# Interface mutations in a nanobody designed against profilin-1

The target is profilin-1 (pfn-1), an actin-binding protein of *Caenorhabditis elegans*. The site spans helices, strands and loops, and mixes hydrophobic side chains with basic ones. All structures and outcomes here are computed predictions, not measurements.

Target sequence: MSGWNAYIDTMTAAAPSIKRCAIVGAADGSVWARTEADNVFKASEEELKTFVALFNDVTQVPAKGADIEGVHYVVPRTEESLIFGKKENTGFFAVKTKSAVLIAVYEGPNEVAAQVRKAVESMQTYLNNAGY

Starting nanobody sequence: QVQLQESGGGLVQPGGSLRLSCAASGFTFSDYYMYWVRQAPEKGLEWVSTISSSGSTIYYKDSVKGRFTVSRDNAKNTLYLQMNSLKPEDAAQYYCATDAPSGKPDFYWFDYRGQGTQVTVSS

Predicted complex (target, then binder):
């Protein structure tokens, strides 16, 4: 538990434009860590279970989009371990590791999105190499 | 530098058809995903369709599925959108877009080339 909070801190430090983020179990969407306090990541357990299941076949996601924190996002394409979405000036990047899904929600212009993607993909690589 | 030029828009009646074209230059067209997006007056950009670099993977917004067909000709560096059974809600300025050269998966940052092409559907 304490170790997982450090990964939240690492991602938010690497990309300060991340407003909220979480690390959840890939099998069931259980929350391992998330941003708290004024930036609490508020997704229900049912929503997270539905969300992580999207990684079972990412090719089906663009037709319907994805929901996080009760917000519906357009997903114009996916990659095997990456789902990203946009709504207005907000967006998310989600990446799957062996055991987890990393979710980061951000606001801002194009440069912000690239920074957020880099932060979550760097953590994805780190966790995969560590066996997670 | 990426250059995209849309054409083929026009005025049609509800139920009519149009075929849009997008001529691409300034990048290796066959290496990148292409997208169609549209914008109605006083509305944000709306994603319509995605096609992979080879054309083997295609996605559509639900409201156009079955009516629109995206395709590409990599030898001619051209993207197409066949629009059938057009509805008034399809009226918009249509743009093609790509994530070249960066490959970033961020559709708000798509480059739009030229002025787009206007589709007007009126009874």
């Amino acid at each position: 538990m304490s170790g997982w909070n450090a990964y939240i801190d690492t991602m938010t430090a690497a990309a300060p434009s991340i407003k909220r983020c979480a690390i959840v179990g890939a099998a069931d969407g259980s929350v391992w860590a998330r941003t708290e306090a004024d930036n609490v990541f508020k997704a229900s357990e049912e929503e997270l279970k539905t969300f992580v299941a999207l990684f079972n076949d990412v090719t089906q996601v663009p037709a319907k989009g994805a929901d996080i924190e009760g917000v519906h996002y357009v997903v114009p394409r996916t990659e095997e371990s990456l789902i990203f979405g946009k709504k207005e000036n907000t967006g998310f990047f989600a990446v799957k590791t062996k055991s987890a899904v990393l979710i980061a929600v951000y606001e801002g212009p194009n440069e912000v999105a690239a920074q957020v993607r880099k932060a979550v993909e760097s953590m994805q690589t780190y966790l995969n190499n560590a066996g997670y | 530098q990426v250059q995209l030029q849309e054409s083929g828009g026009g005025l049609v009646q509800p139920g009519g058809s149009l075929r849009l074209s997008c001529a691409a230059s300034g990048f290796t067209f066959s290496d990148y995903y292409m997208y169609w997006v549209r914008q109605a007056p006083e509305k944000g950009l709306e994603w319509v369709s995605t096609i992979s670099s080879s054309g083997s993977t295609i996605y559509y917004k639900d409201s156009v599925k079955g009516r629109f067909t995206v395709s590409r000709d990599n030898a001619k560096n051209t993207l197409y959108l066949q629009m059938n059974s057009l509805k008034p809600e399809d009226a918009a300025q249509y743009y093609c877009a790509t994530d070249a050269p960066s490959g970033k998966p961020d559709f708000y940052w798509f480059d739009y080339r030229g002025q787009g092409t206007q589709v007007t559907v009126s009874s």

Numbering is sequential along each chain and follows no antibody scheme. Initially, binder Tyr33, Tyr35, Trp47, Thr50, Tyr59 and Asp99 gather around target loop residues Pro76 and Arg77. Each mutant is made from and compared with the current lead, at first the starting nanobody.

## 1. p.Pro105Met/p.Trp109Ser

In the binder's third hypervariable loop (CDR3), Pro105 has no stable contact, while Trp109 rests against target Lys86 and Asn110. With these mutations, the target is predicted to find the binder a far looser partner. No reliable pose emerges, perhaps because serine cannot replace the broad indole surface.

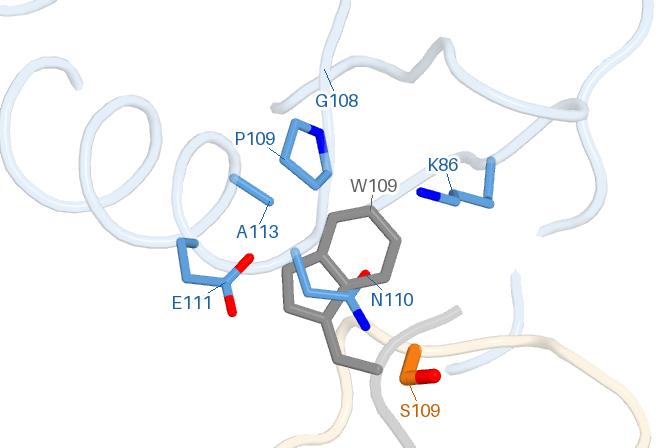
Binder p.Trp109Ser near target Lys86 and Asn110, with the old side chain gray, the new one orange and target residues blue. Only one of the repeated predictions is pictured each time, with dashes for its possible hydrogen bonds; only those that persist from model to model count as bonds in the text.

## 2. p.Thr50Val/p.Phe107Thr/p.Trp109Tyr

Binder Thr50, in CDR2, hydrogen-bonds to the target Pro76 backbone; Phe107 grazes target Phe84, and Trp109 meets target Lys86 and Asn110. The change seems to hurt predicted binding severely. The complex becomes uncertain, and valine's lack of a hydroxyl may contribute.

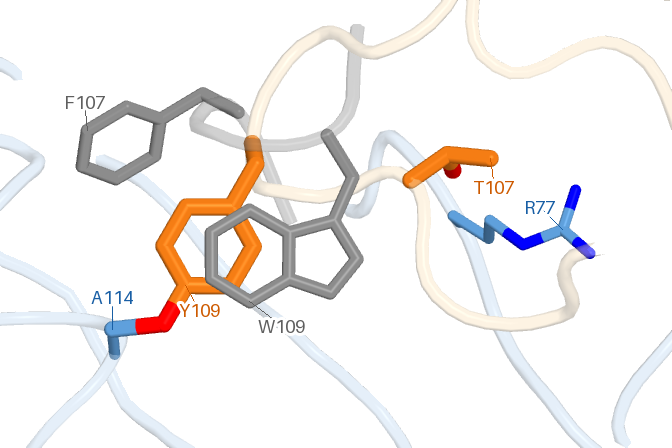
Binder p.Trp109Tyr/p.Phe107Thr with target Arg77 and Ala114, the old binder superposed on the new pose.

## 3. p.Lys104Glu/p.Trp109Gly/p.Tyr112Val

Of these CDR3 residues, only Trp109 steadily touches the target. The mutant shows greatly improved predicted binding and becomes the current lead. The pose shifts: Glu104 forms a salt bridge with target Arg117 and lies against target Phe93 and Ala114, while Gly109 and Val112 make no lasting contact. Charge reversal plausibly suits this basic patch, although its effect is not isolated.

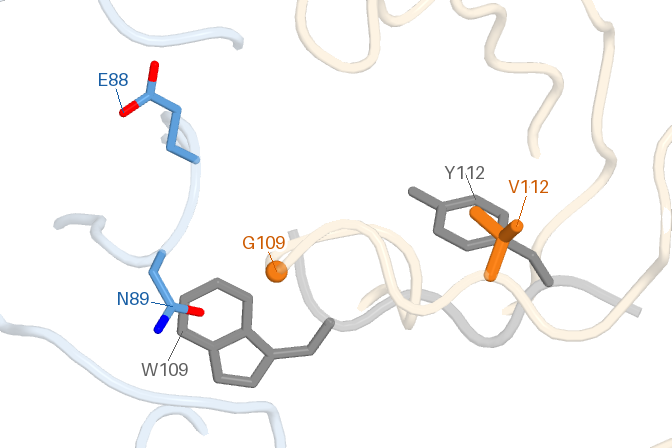
Binder p.Trp109Gly/p.Tyr112Val with target Glu88 and Asn89, the old binder superposed on the new pose.

## 4. p.Tyr35Ile/p.Gly103His/p.Glu104Asp/p.Phe110Val

Binder Tyr35, in CDR1, touches target Pro76 and, like the Gly103 backbone, hydrogen-bonds to target Arg77. Glu104 pairs with target Arg117, and Phe110 has no steady partner. Predicted binding deteriorates sharply against the current lead. The binder cannot be placed confidently, possibly because both arginines lose support together.

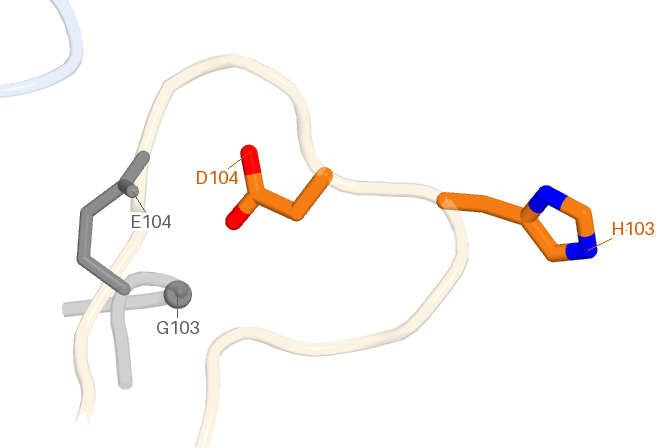
Binder p.Glu104Asp/p.Gly103His, the old binder superposed on the new pose, with no target residue near enough to draw.

## 5. p.Gly109Arg/p.Phe110Val/p.Val112Tyr

None of these CDR3 residues consistently contacts the target. Engineering in the mutations is expected to give a much looser partner. No dependable pose results, which direct contacts do not explain.

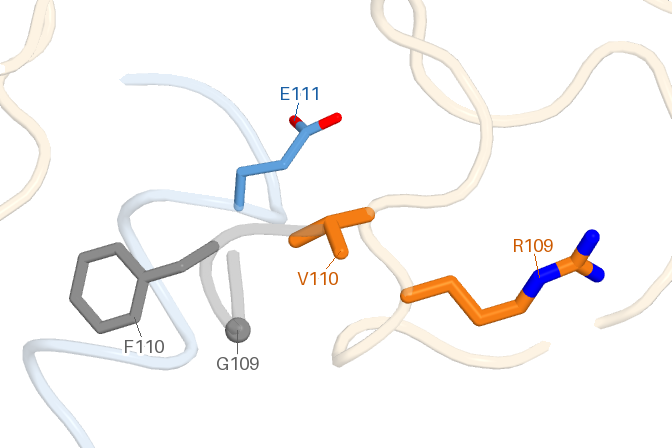
Binder p.Phe110Val/p.Gly109Arg with target Glu111, the old binder superposed on the new pose.

## 6. p.Thr50Met/p.Tyr59Leu/p.Glu104Trp/p.Pro105Gln

In CDR2, Thr50 bonds to target Pro76, and Tyr59 covers target Thr59, Pro62 and Arg77. In CDR3, Glu104 pairs with target Arg117, and Pro105 meets target Phe84. The change appears very harmful to modelled binding. Placement is unreliable, perhaps because two loops lose interactions at once.

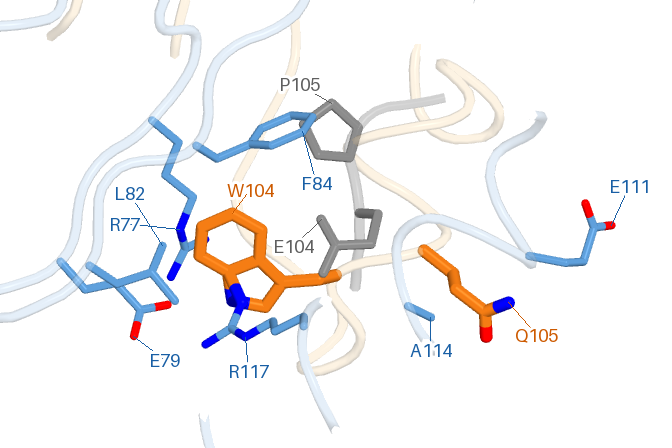
Binder p.Glu104Trp/p.Pro105Gln near target Arg77, Phe84, Ala114 and Arg117.

## 7. p.Phe107Tyr/p.Phe110Met

Binder Phe107 rests on target Pro76, whereas Phe110 lacks a stable contact. The mutant shows reduced predicted binding. In a shifted pose, Tyr107 moves to target Asn110, and Met110 reaches target Val74 and Pro76. The cost may lie elsewhere: binder Asp62 loses its salt bridge to target Lys64, Pro105 leaves target Phe84, and Glu104 approaches the like charge of target Glu111.

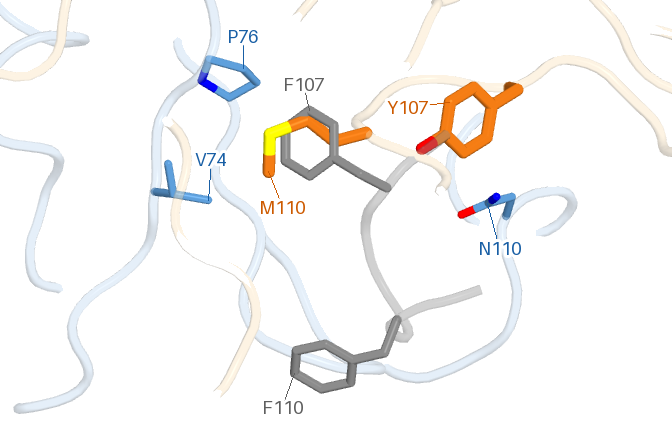
Binder p.Phe110Met/p.Phe107Tyr with target Val74, Pro76 and Asn110, the old binder superposed on the new pose.

## 8. p.Gly109Ala/p.Phe110Met

Neither CDR3 residue has a steady target partner. Computed binding falls far below that of the current lead, and the pose is unresolved. Contacts offer no explanation, though an altered loop shape is possible.

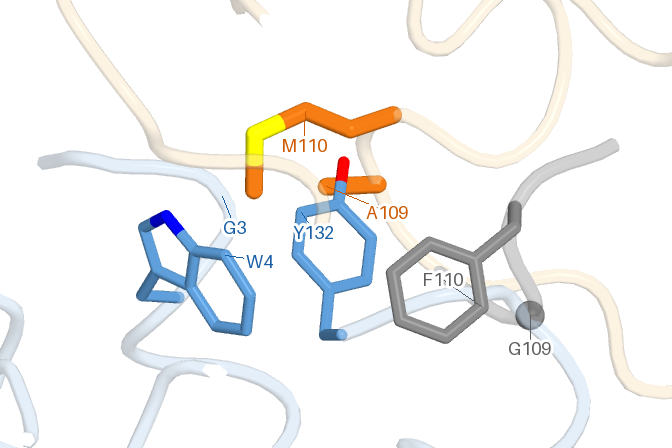
Binder p.Phe110Met/p.Gly109Ala with target Gly3, Trp4 and Tyr132, the old binder superposed on the new pose.

## 9. p.Ala100Tyr/p.Phe107Leu/p.Gly109Arg/p.Phe110Val/p.Val112Tyr

Among these CDR3 residues, only Phe107 holds a contact, with target Pro76. The target is predicted to find this mutant a tighter partner, making it the current lead. Leu107 merely brushes target Val74 and Pro76, and the other new residues make no stable contact. Binder Pro105 gains target Pro76, while Asp62 trades its salt bridge with target Lys64 for packing.

These contacts do not clearly explain the gain. Three of the mutations fare badly together in mutant 5, so their effect apparently depends on position 100, 107 or both.

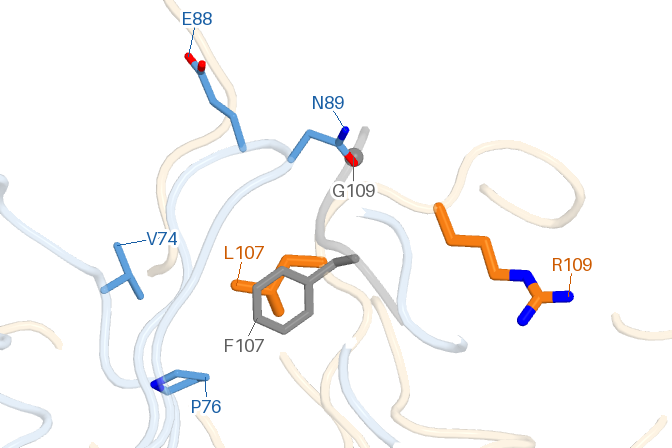
Binder p.Phe107Leu/p.Gly109Arg near target Val74, Pro76, Glu88 and Asn89.

## 10. p.Tyr100Thr/p.Ser102Glu

Binder Tyr100 has no lasting contact, and Ser102 only skims target Asn110. The change seems to help predicted binding and is carried forward as the current lead. Thr100 now meets target Asn110, Glu102 meets target Ala114, and binder Asp106 gains a hydrogen bond to Asn110 as the Glu104 backbone loses one. CDR3 may thus fit this helix better.

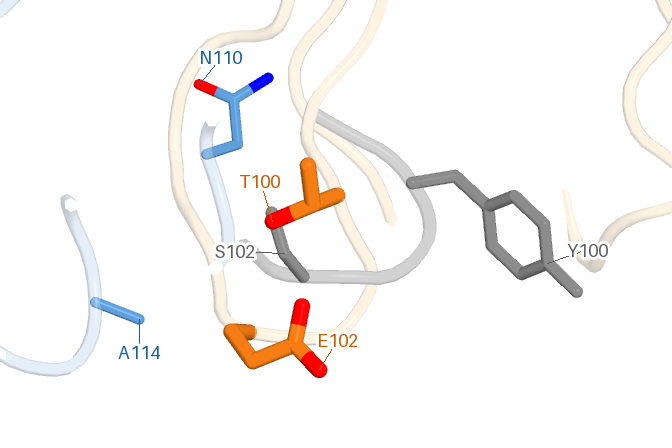
Binder p.Ser102Glu/p.Tyr100Thr near target Asn110 and Ala114.

## 11. p.Thr100Tyr

This reversion replaces the binder threonine lying against target Asn110. Predicted binding deteriorates relative to the current lead. Tyr100 finds no steady partner, Glu102 leaves target Ala114, and the Asp106 hydrogen bond disappears. The single mutation isolates a preference for threonine here, perhaps because its smaller size lets the loop settle.

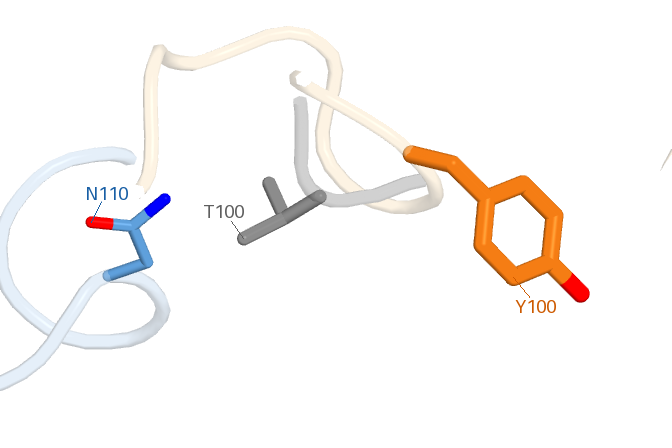
Binder p.Thr100Tyr near target Asn110.

## 12. p.Glu102Ser/p.Glu104Tyr

Binder Glu102 touches target Ala114. Glu104, in the current lead, forms a salt bridge with target Lys86 and contacts target Phe93, Asn110, Ala113 and Ala114. With both replaced, a far looser partner is predicted. Ser102 hydrogen-bonds to target Asn110 and Tyr104 to target Arg117, but the salt bridge goes, as does binder Tyr35's bond to target Arg77. Neutral hydrogen bonds may compensate poorly for the lost charges.

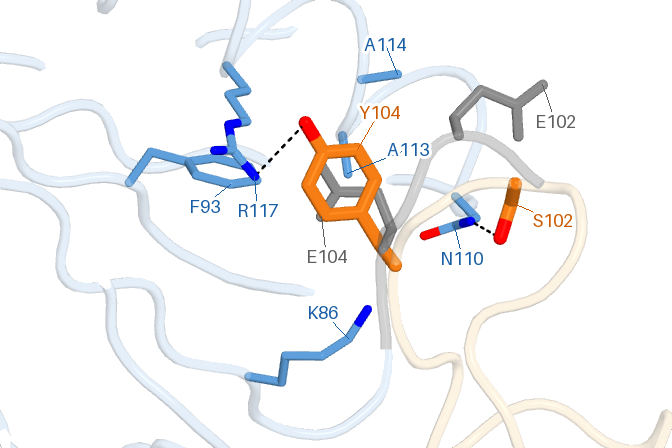
Binder p.Glu104Tyr/p.Glu102Ser near target Lys86, Phe93, Asn110 and Arg117.

## 13. p.Glu104Trp/p.Leu107Met

Binder Glu104 pairs with target Lys86, and Leu107 now sits on target Pro76. The mutant shows reduced modelled binding. Trp104 spreads across target Phe84, Phe93 and the helix bearing Asn110, to which it hydrogen-bonds. However, it cannot form a salt bridge, Met107 disengages, and binder Asp99 loses its bridge to target Arg77. These losses probably outweigh the broader packing.

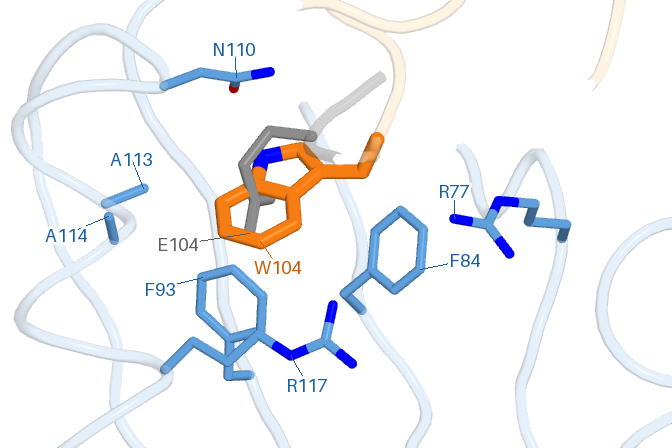
Binder p.Glu104Trp near target Phe84, Phe93, Asn110 and Arg117.

## 14. p.Tyr59Phe/p.Tyr108Lys

Binder Tyr59 covers target Thr59, Pro62 and Arg77, while Tyr108 lies along target Lys86, Lys87 and Glu88. Predicted binding drops steeply against the current lead. No trustworthy pose remains; the missing hydroxyl at 59, or a lysine replacing a ring beside target lysines, could be responsible.

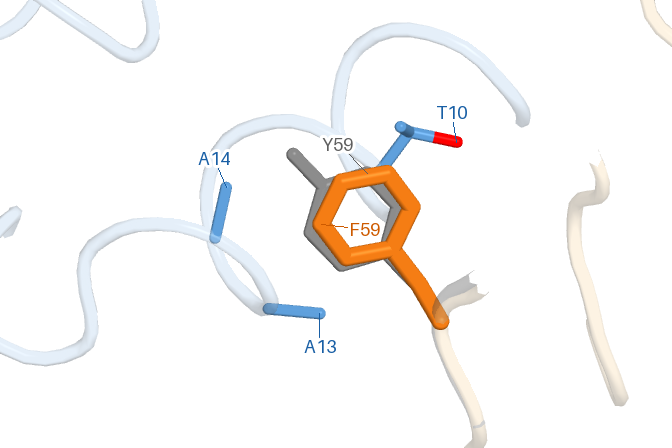
Binder p.Tyr59Phe with target Thr10, Ala13 and Ala14, the old binder superposed on the new pose.

## What the predictions favor

Mutant 10, which builds on mutants 3 and 9, is the best design overall, with a confidently modelled interface and far better predicted binding than the start.

Final sequence: QVQLQESGGGLVQPGGSLRLSCAASGFTFSDYYMYWVRQAPEKGLEWVSTISSSGSTIYYKDSVKGRFTVSRDNAKNTLYLQMNSLKPEDAAQYYCATDTPEGEPDLYRVDYRGQGTQVTVSS

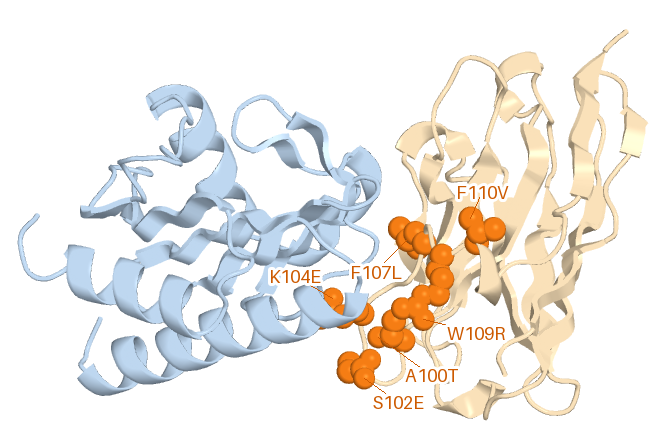
The final complex, with the target pale blue, the binder pale orange and side chains that differ from the start as orange spheres.

Around target Pro76 and Arg77, the predictions favor retaining binder aromatics at 33, 35, 47 and 59, the Thr50 hydroxyl, acidic Asp99 and the Gly103 backbone bond, although none is tested alone. In CDR3, they favor compact threonine over tyrosine at 100, and designs with glutamates at 102 and 104, the latter facing target Lys86. Binder Pro105, Leu107 and Tyr108 supply nonpolar packing, while Asp106 bonds to target Asn110 and Arg109 pairs with target Glu111.

They disfavor the combinations that exchange Glu104 for an aromatic, strip polar groups from around target Pro76 and Arg77, or place lysine at 108. Positions without steady contacts also need care, since changing them can undo the predicted pose.